Engineer: One loop glutamate stands out on the target, UPF0148 protein YN1551_1488 from Saccharolobus islandicus, because two arginines and an isoleucine of the starting minibinder converge on it.

The target is: MTNESEVGVKKAAELLRQGATMLEEACPICKMPLFKLKNGDVVCPVHGKVYIVKSDDEEKIVKRNLQLDEIESILIDGLYLSAKKMKEDPLDSERIIQIIRYLDALERLRKIKINSSE

The starting binder is: HSRSPAERAEILRVLEWLAALHAVLVAELMAARRSARSPEDRREIRRLRRAIRQVARMFPRYVARL

Folding the sequences together gives this model.
Amino acid sequence: MTNESEVGVKKAAELLRQGATMLEEACPICKMPLFKLKNGDVVCPVHGKVYIVKSDDEEKIVKRNLQLDEIESILIDGLYLSAKKMKEDPLDSERIIQIIRYLDALERLRKIKINSSE
Amino acid sequence: HSRSPAERAEILRVLEWLAALHAVLVAELMAARRSARSPEDRREIRRLRRAIRQVARMFPRYVARL
Repeated sequence: MTNESEVGVKKAAELLRQGATMLEEACPICKMPLFKLKNGDVVCPVHGKVYIVKSDDEEKIVKRNLQLDEIESILIDGLYLSAKKMKEDPLDSERIIQIIRYLDALERLRKIKINSSE
Repeated sequence: HSRSPAERAEILRVLEWLAALHAVLVAELMAARRSARSPEDRREIRRLRRAIRQVARMFPRYVARL
């Protein structure tokens, strides 16, 4: 019996009749669609008003993750270029050390990204 | 108003399915944004957003039938 789902959908329908707009976002608690009321409030049909702080927190998390992804891309590009140049001189010990440093940086970055996604 | 209980129940079931689809698509969009690396990944994000917008357009149309 999905009574909570049916109740949430009925409340969502009432919000729409009152002129609310269905958003591309979902309630962090129950995953119901979020709705923006005419007065600007963002609400979950089941849990009520969602504060701007929650939206700001999600935006900050998305921004941080994009920045970490950009840094990772830069490190991968550097690693790729260094590995290509190693083909020209496979015994270049300084280049081997630099490749190891890139791999270590990538490992550290990916641990940061895993911890931040929690 | 003039909907039978069976017709209203059917419309509510569709709305429940649309809400569930919305939740899945939003979760996939959030995951795709975290892992995006390539043009293929960016195209997937655009497809997910379009699908979410389509659900958001369909939901009110079914509400109007209640």

Analyst: All structures and outcomes here are computed predictions, not measurements. That residue is target Glu24, met by the binder's second helix, which also lays Phe59 against target Ala12, Leu16 and Met22. The first helix runs past target Glu6, Val9 and Pro33.

Engineer: Call the best binder so far the parent sequence. Does A23Q/I52N undermine what it already does well?

Analyst: Yes, predicted binding is far worse. In the parent, Ala23 touches target Lys31 and Ile52 rests against target Glu24. With both made polar, no reliable pose emerges, and neither change can be singled out.

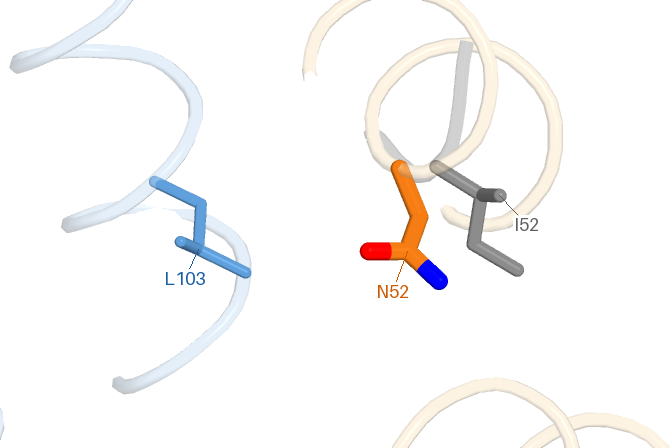
I52N near target Leu103, with the old binder overlaid on the new pose, the old side chain gray, the new orange and the target blue. Each close-up shows one of several predicted models, with close polar atoms joined by dashes; the text goes by what most predictions agree on, which may be fewer bonds.

Engineer: With E16R, does the binder become less sticky?

Analyst: No, it is predicted to be about equally sticky. On the first helix, arginine replaces a like-charge encounter with target Glu6 by a salt bridge. The pose shifts, and the better charge match brings no net gain, so the parent stays.

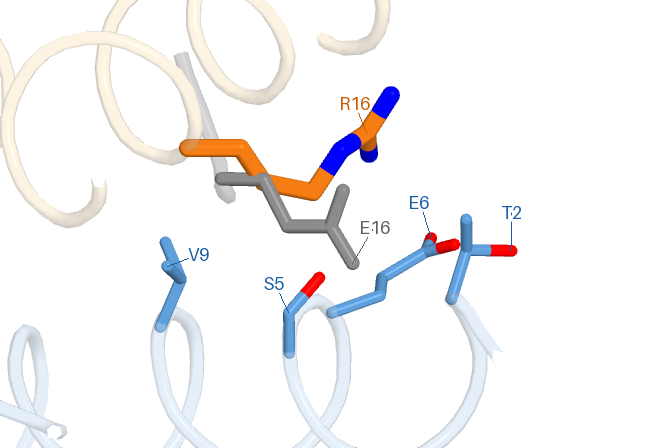
E16R beside target Ser5, Glu6 and Val9.

Engineer: Can A9R/M30R/S35T/P60E out-bind the parent sequence?

Analyst: Yes, in the prediction it can, and it becomes the parent. Met30 has no steady contact, whereas Arg30 forms salt bridges with target Glu25 and Glu59 in a shifted pose. Binder positions 9 and 35 stay unengaged, and Glu60 touches target Leu16 as proline does. The new bridges plausibly explain the gain, though M30R is not isolated.

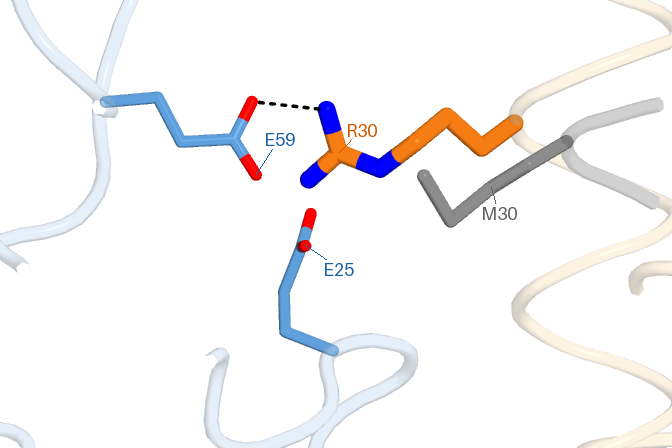
M30R with target Glu25 and Glu59.

Engineer: Is binding better after E28Q, or not?

Analyst: Slightly better, as modelled, and the change is kept. It removes a negative charge and the pose shifts, but neither side chain steadily touches the target, so contacts don't explain it.

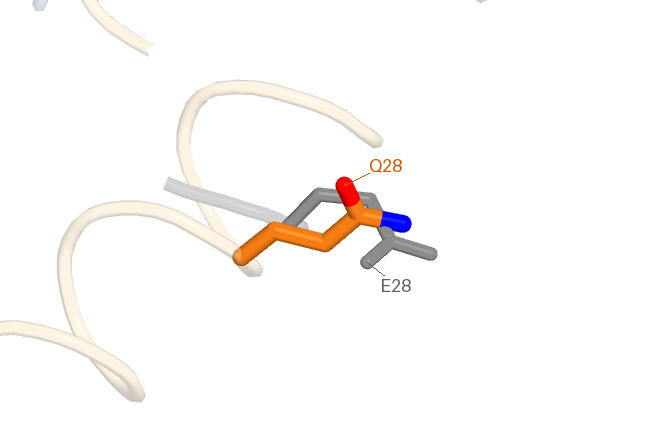
E28Q, with no target residue close enough to draw.

Engineer: Does H22V/V26Y/I52H/R53Y bind less well than the parent?

Analyst: Yes, far less well by prediction. His22 contacts target Met22 and Pro33 and hydrogen-bonds to the target's Leu23 backbone; valine keeps only Pro33. Although His52 picks up that backbone and Tyr26 reaches target Ala26, Tyr53 finds no partner, and Arg49 loses its bridge to target Glu24. The fit along this loop seems disrupted.

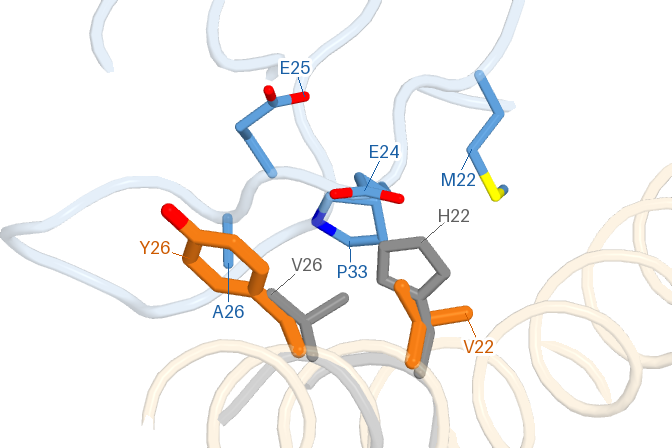
H22V/V26Y near target Met22, Glu24, Glu25, Ala26 and Pro33, with the old binder overlaid on the new pose.

Engineer: Does H22R/A32V/A56S/V63A undermine the parent's hold?

Analyst: No, its predicted binding keeps pace, though the parent stays. Arg22 hydrogen-bonds to the backbone of target Leu23 and now Glu24 too. Meanwhile Ser56 only grazes target Met22, Ala63 gives up target Leu16, and binder position 32 remains free. Gains and losses may cancel.

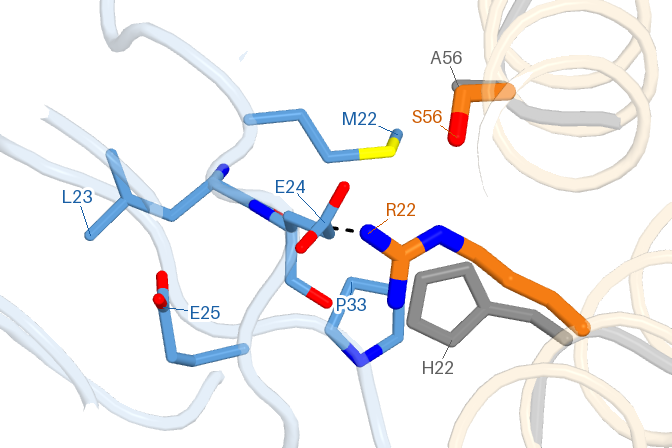
H22R/A56S near target Met22, Leu23, Glu24 and Pro33, with the old binder overlaid on the new pose.

Engineer: Is A19M/A32K/E60F/V63A less sticky toward the target?

Analyst: Yes, it is modelled as less sticky. Met19 adds target Val9 and Ala12 to the Met32 and Pro33 that alanine reaches. Phe60 keeps target Leu16, Ala63 loses it, and Lys32 has no partner. The larger side chains may fit less well despite the added contact.

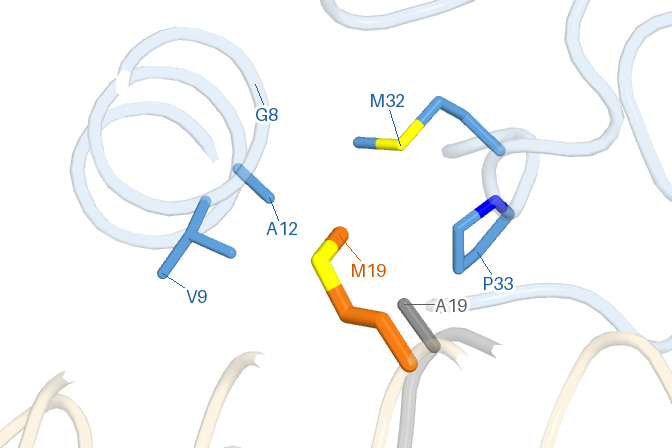
A19M among target Val9, Ala12, Met32 and Pro33.

Engineer: Can E16R/H22R out-bind the parent?

Analyst: No, it is predicted to fall far short. Arg16 bridges to target Glu6, and Arg22 bonds along the target backbone from Leu23 to Glu25 but leaves Met22. The pose shifts, and Ala19 loses target Pro33. Each change appears in an earlier variant that ties, so perhaps they suit incompatible poses.

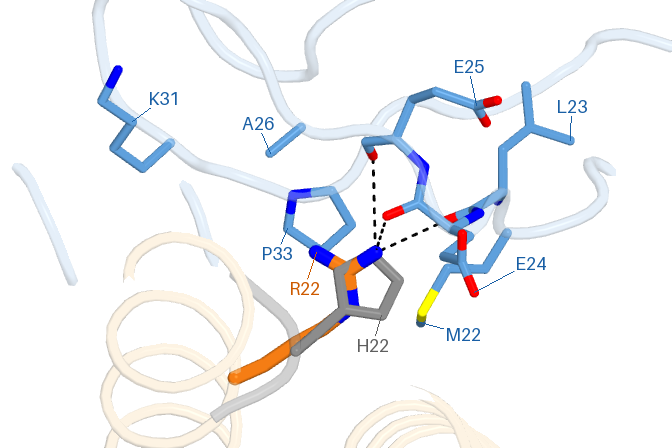
H22R with target Met22, Leu23, Glu24, Glu25 and Pro33.

Engineer: Is binding better after H22F/R49E, or not?

Analyst: It is predicted to be worse. Phe22 lies broadly against the target loop, but its ring cannot make histidine's hydrogen bond. Reversing the charge at binder position 49 removes the bridge to target Glu24. Either loss could be responsible.

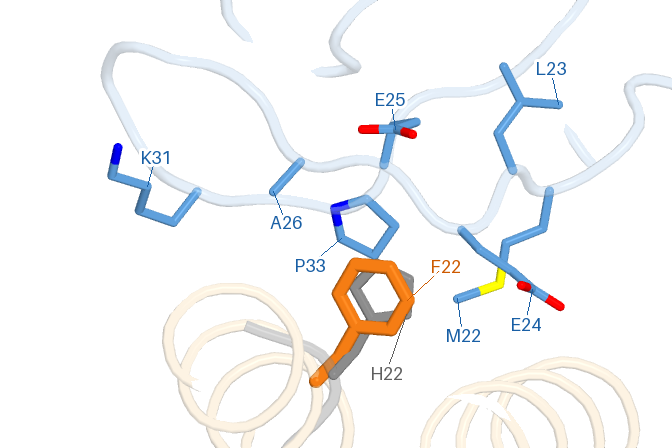
H22F with target Met22, Glu24, Glu25, Ala26 and Pro33.

Engineer: Does H22F/R33K/R49E/E60A bind less well than the parent?

Analyst: Yes, computed binding is far weaker, with no dependable pose. Beyond the previous pair, it replaces Arg33, which skims target Glu24, and Glu60, which rests on target Leu16. Those changes may further loosen a weakened interface.

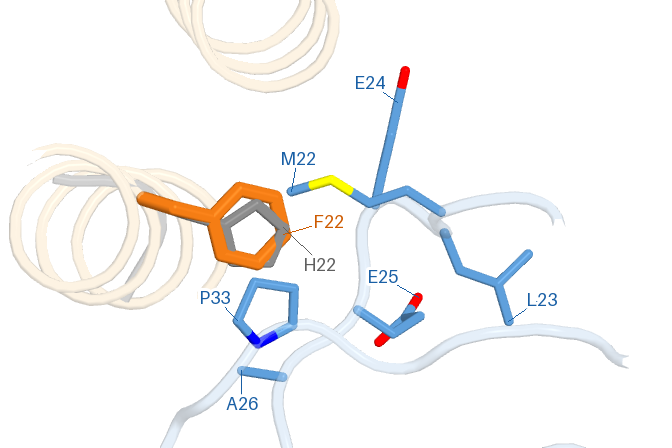
H22F near target Met22, Leu23, Glu24 and Pro33.

Engineer: Does S2N/A32T/R42Y/E60K undermine what the parent does well?

Analyst: No, it keeps pace in the prediction, without being adopted. Binder positions 2, 32 and 42 lack steady contacts before and after. Lys60 meets target Leu16 as glutamate does, suggesting that this contact uses the side chain's carbon stem more than its charge.

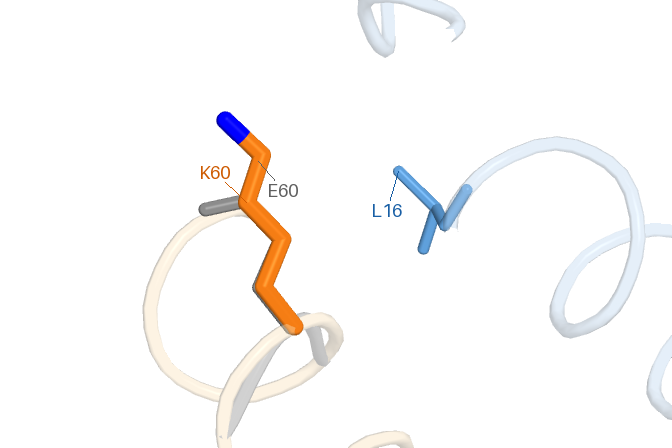
E60K beside target Leu16, with the old binder overlaid on the new pose.

Engineer: Does E10Q make the binder less sticky?

Analyst: No, expected binding is about equal, and the parent stays. Neither side chain at this first-helix position engages the target, so removing a noncontacting acid does not always help.

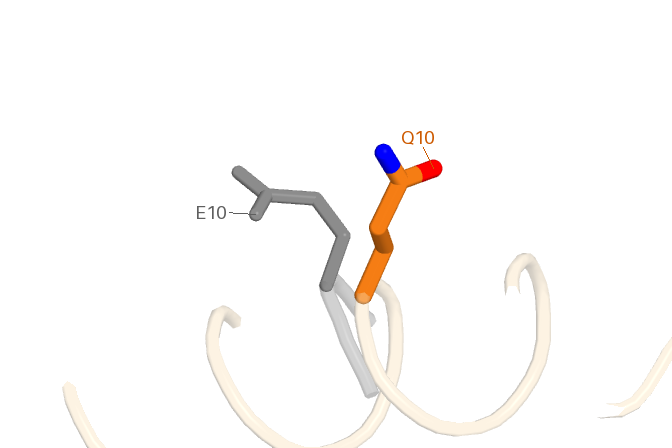
E10Q, with no target residue near enough to show.

Engineer: Can L66Y out-bind the parent sequence?

Analyst: No, the prediction is a tie, and leucine stays. This terminal residue brushes target Ala13 and Arg17, while tyrosine brushes target Lys10 and Arg17. It is probably too peripheral for a ring to matter.

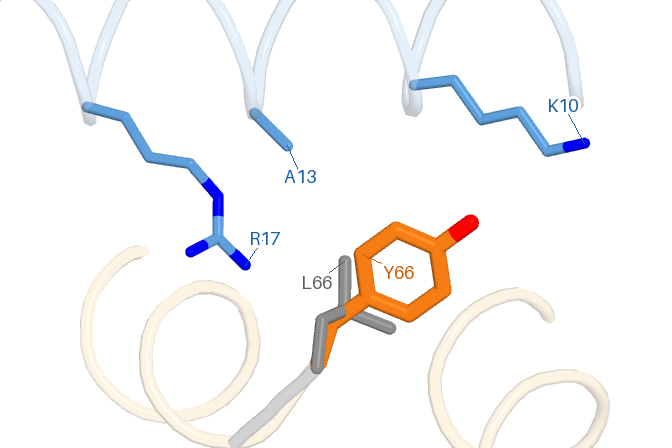
L66Y near target Lys10, Ala13 and Arg17.

Engineer: Is binding better after E16R/V63A, or not?

Analyst: Slightly better by prediction, and both changes carry forward. Arg16 pairs with target Glu6, where glutamate puts like charges together, and still covers target Val9. Ala63 keeps target Ala13 but releases Leu16. The charge match may help, but E16R alone only ties on the starting sequence, so the credit belongs to the pair.

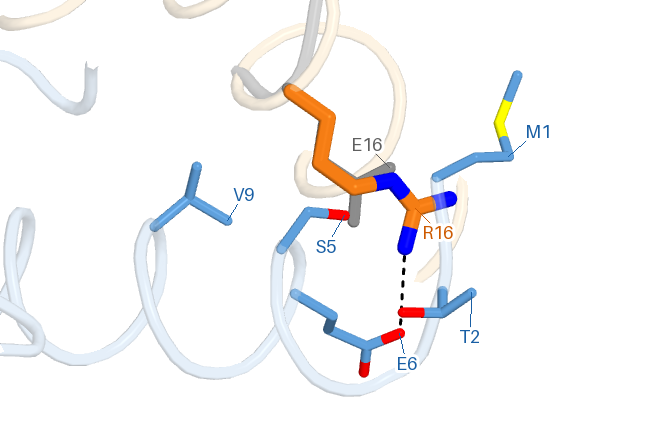
E16R with target Met1, Ser5, Glu6 and Val9.

Engineer: Does I52R bind less well than this parent?

Analyst: Yes, less well as modelled. Arginine keeps isoleucine's contact with target Glu24 and adds a salt bridge, but Arg49 loses its own bridge there, and His22 loses its bond to target Leu23. Another arginine seems to compete for an acid that is already paired.

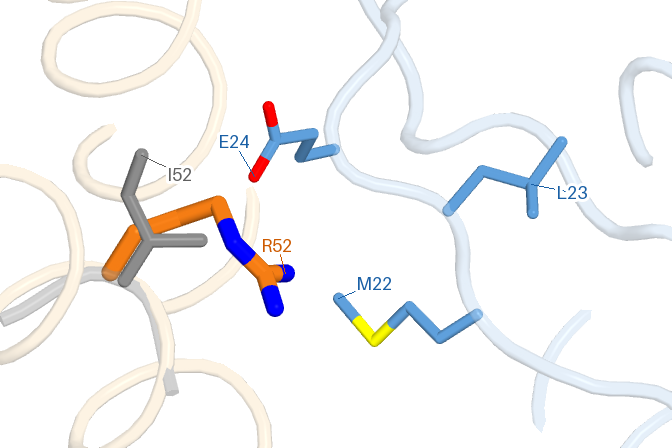
I52R near target Met22, Leu23 and Glu24, with the old binder overlaid on the new pose.

Engineer: Does R16E/E60R undermine the parent's hold?

Analyst: No, computed binding keeps pace, and the parent stands. Glu16 gives up the bridge to target Glu6 but regains a hydrogen bond to its backbone, which may compensate. Arg60 retains the contact with target Leu16.

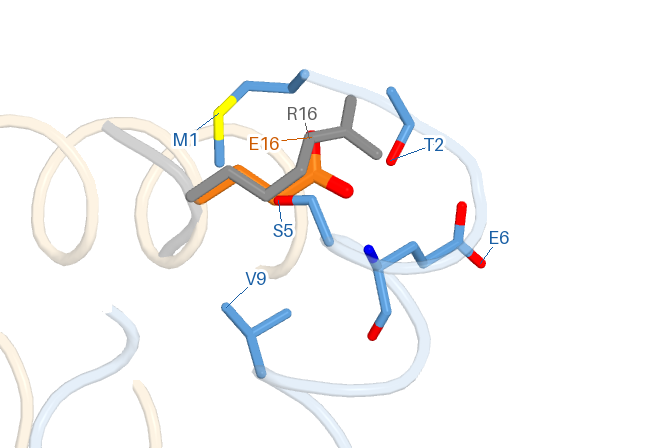
R16E with target Met1, Ser5, Glu6 and Val9.

Engineer: With R16H, does the binder become less sticky?

Analyst: Yes, it is predicted to be less sticky. Arginine spans target Ser5, Glu6 and Val9, whereas histidine touches only target Met1 in a shifted pose. Since glutamate and arginine both serve, a flexible side chain that engages target Glu6 may matter more than charge.

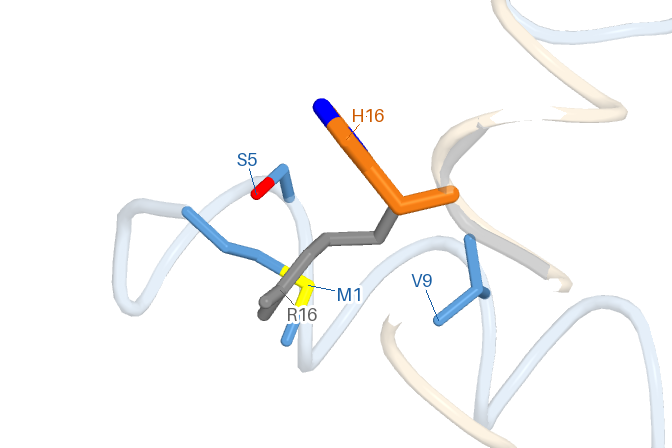
R16H near target Met1, Ser5 and Val9.

Engineer: Can V26I/A63I out-bind the parent?

Analyst: No, predicted binding falls far short, with no trustworthy pose. In the parent, Val26 sits against target Glu24 and Glu25, and Ala63 against target Ala13. Isoleucine may be too bulky at either spot, but there are no reliable new contacts to confirm that.

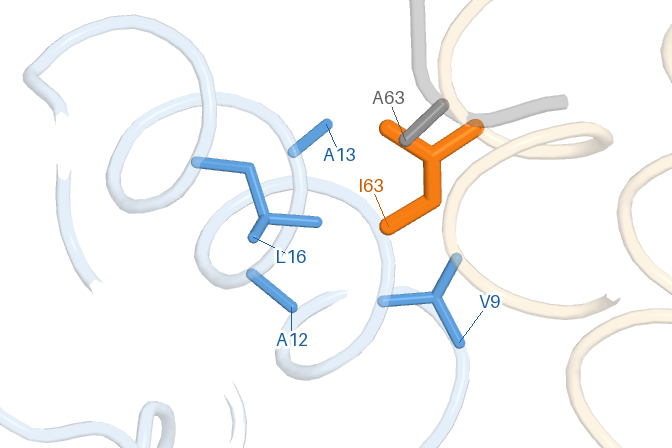
A63I near target Val9, Ala12, Ala13 and Leu16.

Engineer: Which variant is best overall?

Analyst: The one carrying A9R/E16R/E28Q/M30R/S35T/P60E/V63A. It is predicted to bind far better than the start, with a confidently modelled interface.

Its sequence is: HSRSPAERREILRVLRWLAALHAVLVAQLRAARRTARSPEDRREIRRLRRAIRQVARMFERYAARL

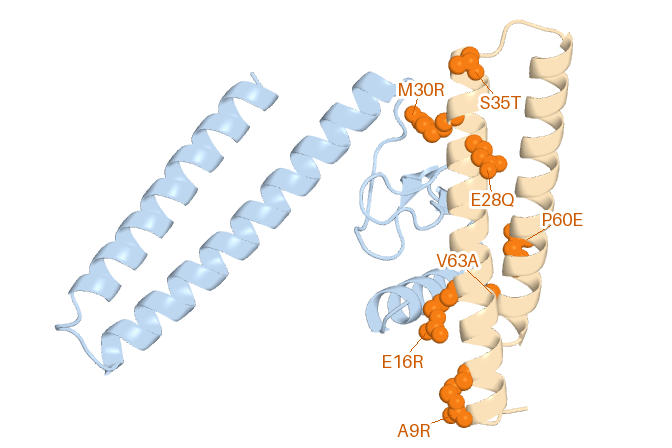
The final complex, with the target pale blue, the binder pale orange and side chains that differ from the start as orange spheres.

Engineer: What does this target want from a binder?

Analyst: The predictions favor arginines spread across its acids: binder Arg49 and Arg53 at target Glu24, Arg30 at target Glu25, Asp56 and Glu59, and Arg34 at target Asp56. They favor histidine at binder position 22, which both touches target Met22 and bonds to the Leu23 backbone, and arginine or glutamate over histidine at position 16.

The favored design also keeps nonpolar contacts through binder Ala19, Val26, Ile52, Ala56 and Ala63, plus Phe59, never varied, against target Val9, Ala12, Leu16 and Met22. Binder position 60 accepts either charge.

The predictions argue against another arginine at binder position 52. With less certainty, because those changes come in combinations, they also disfavor an acid at 49, a nonpolar residue at 22, and added bulk at 19, 23 or 26, or beyond valine at 63.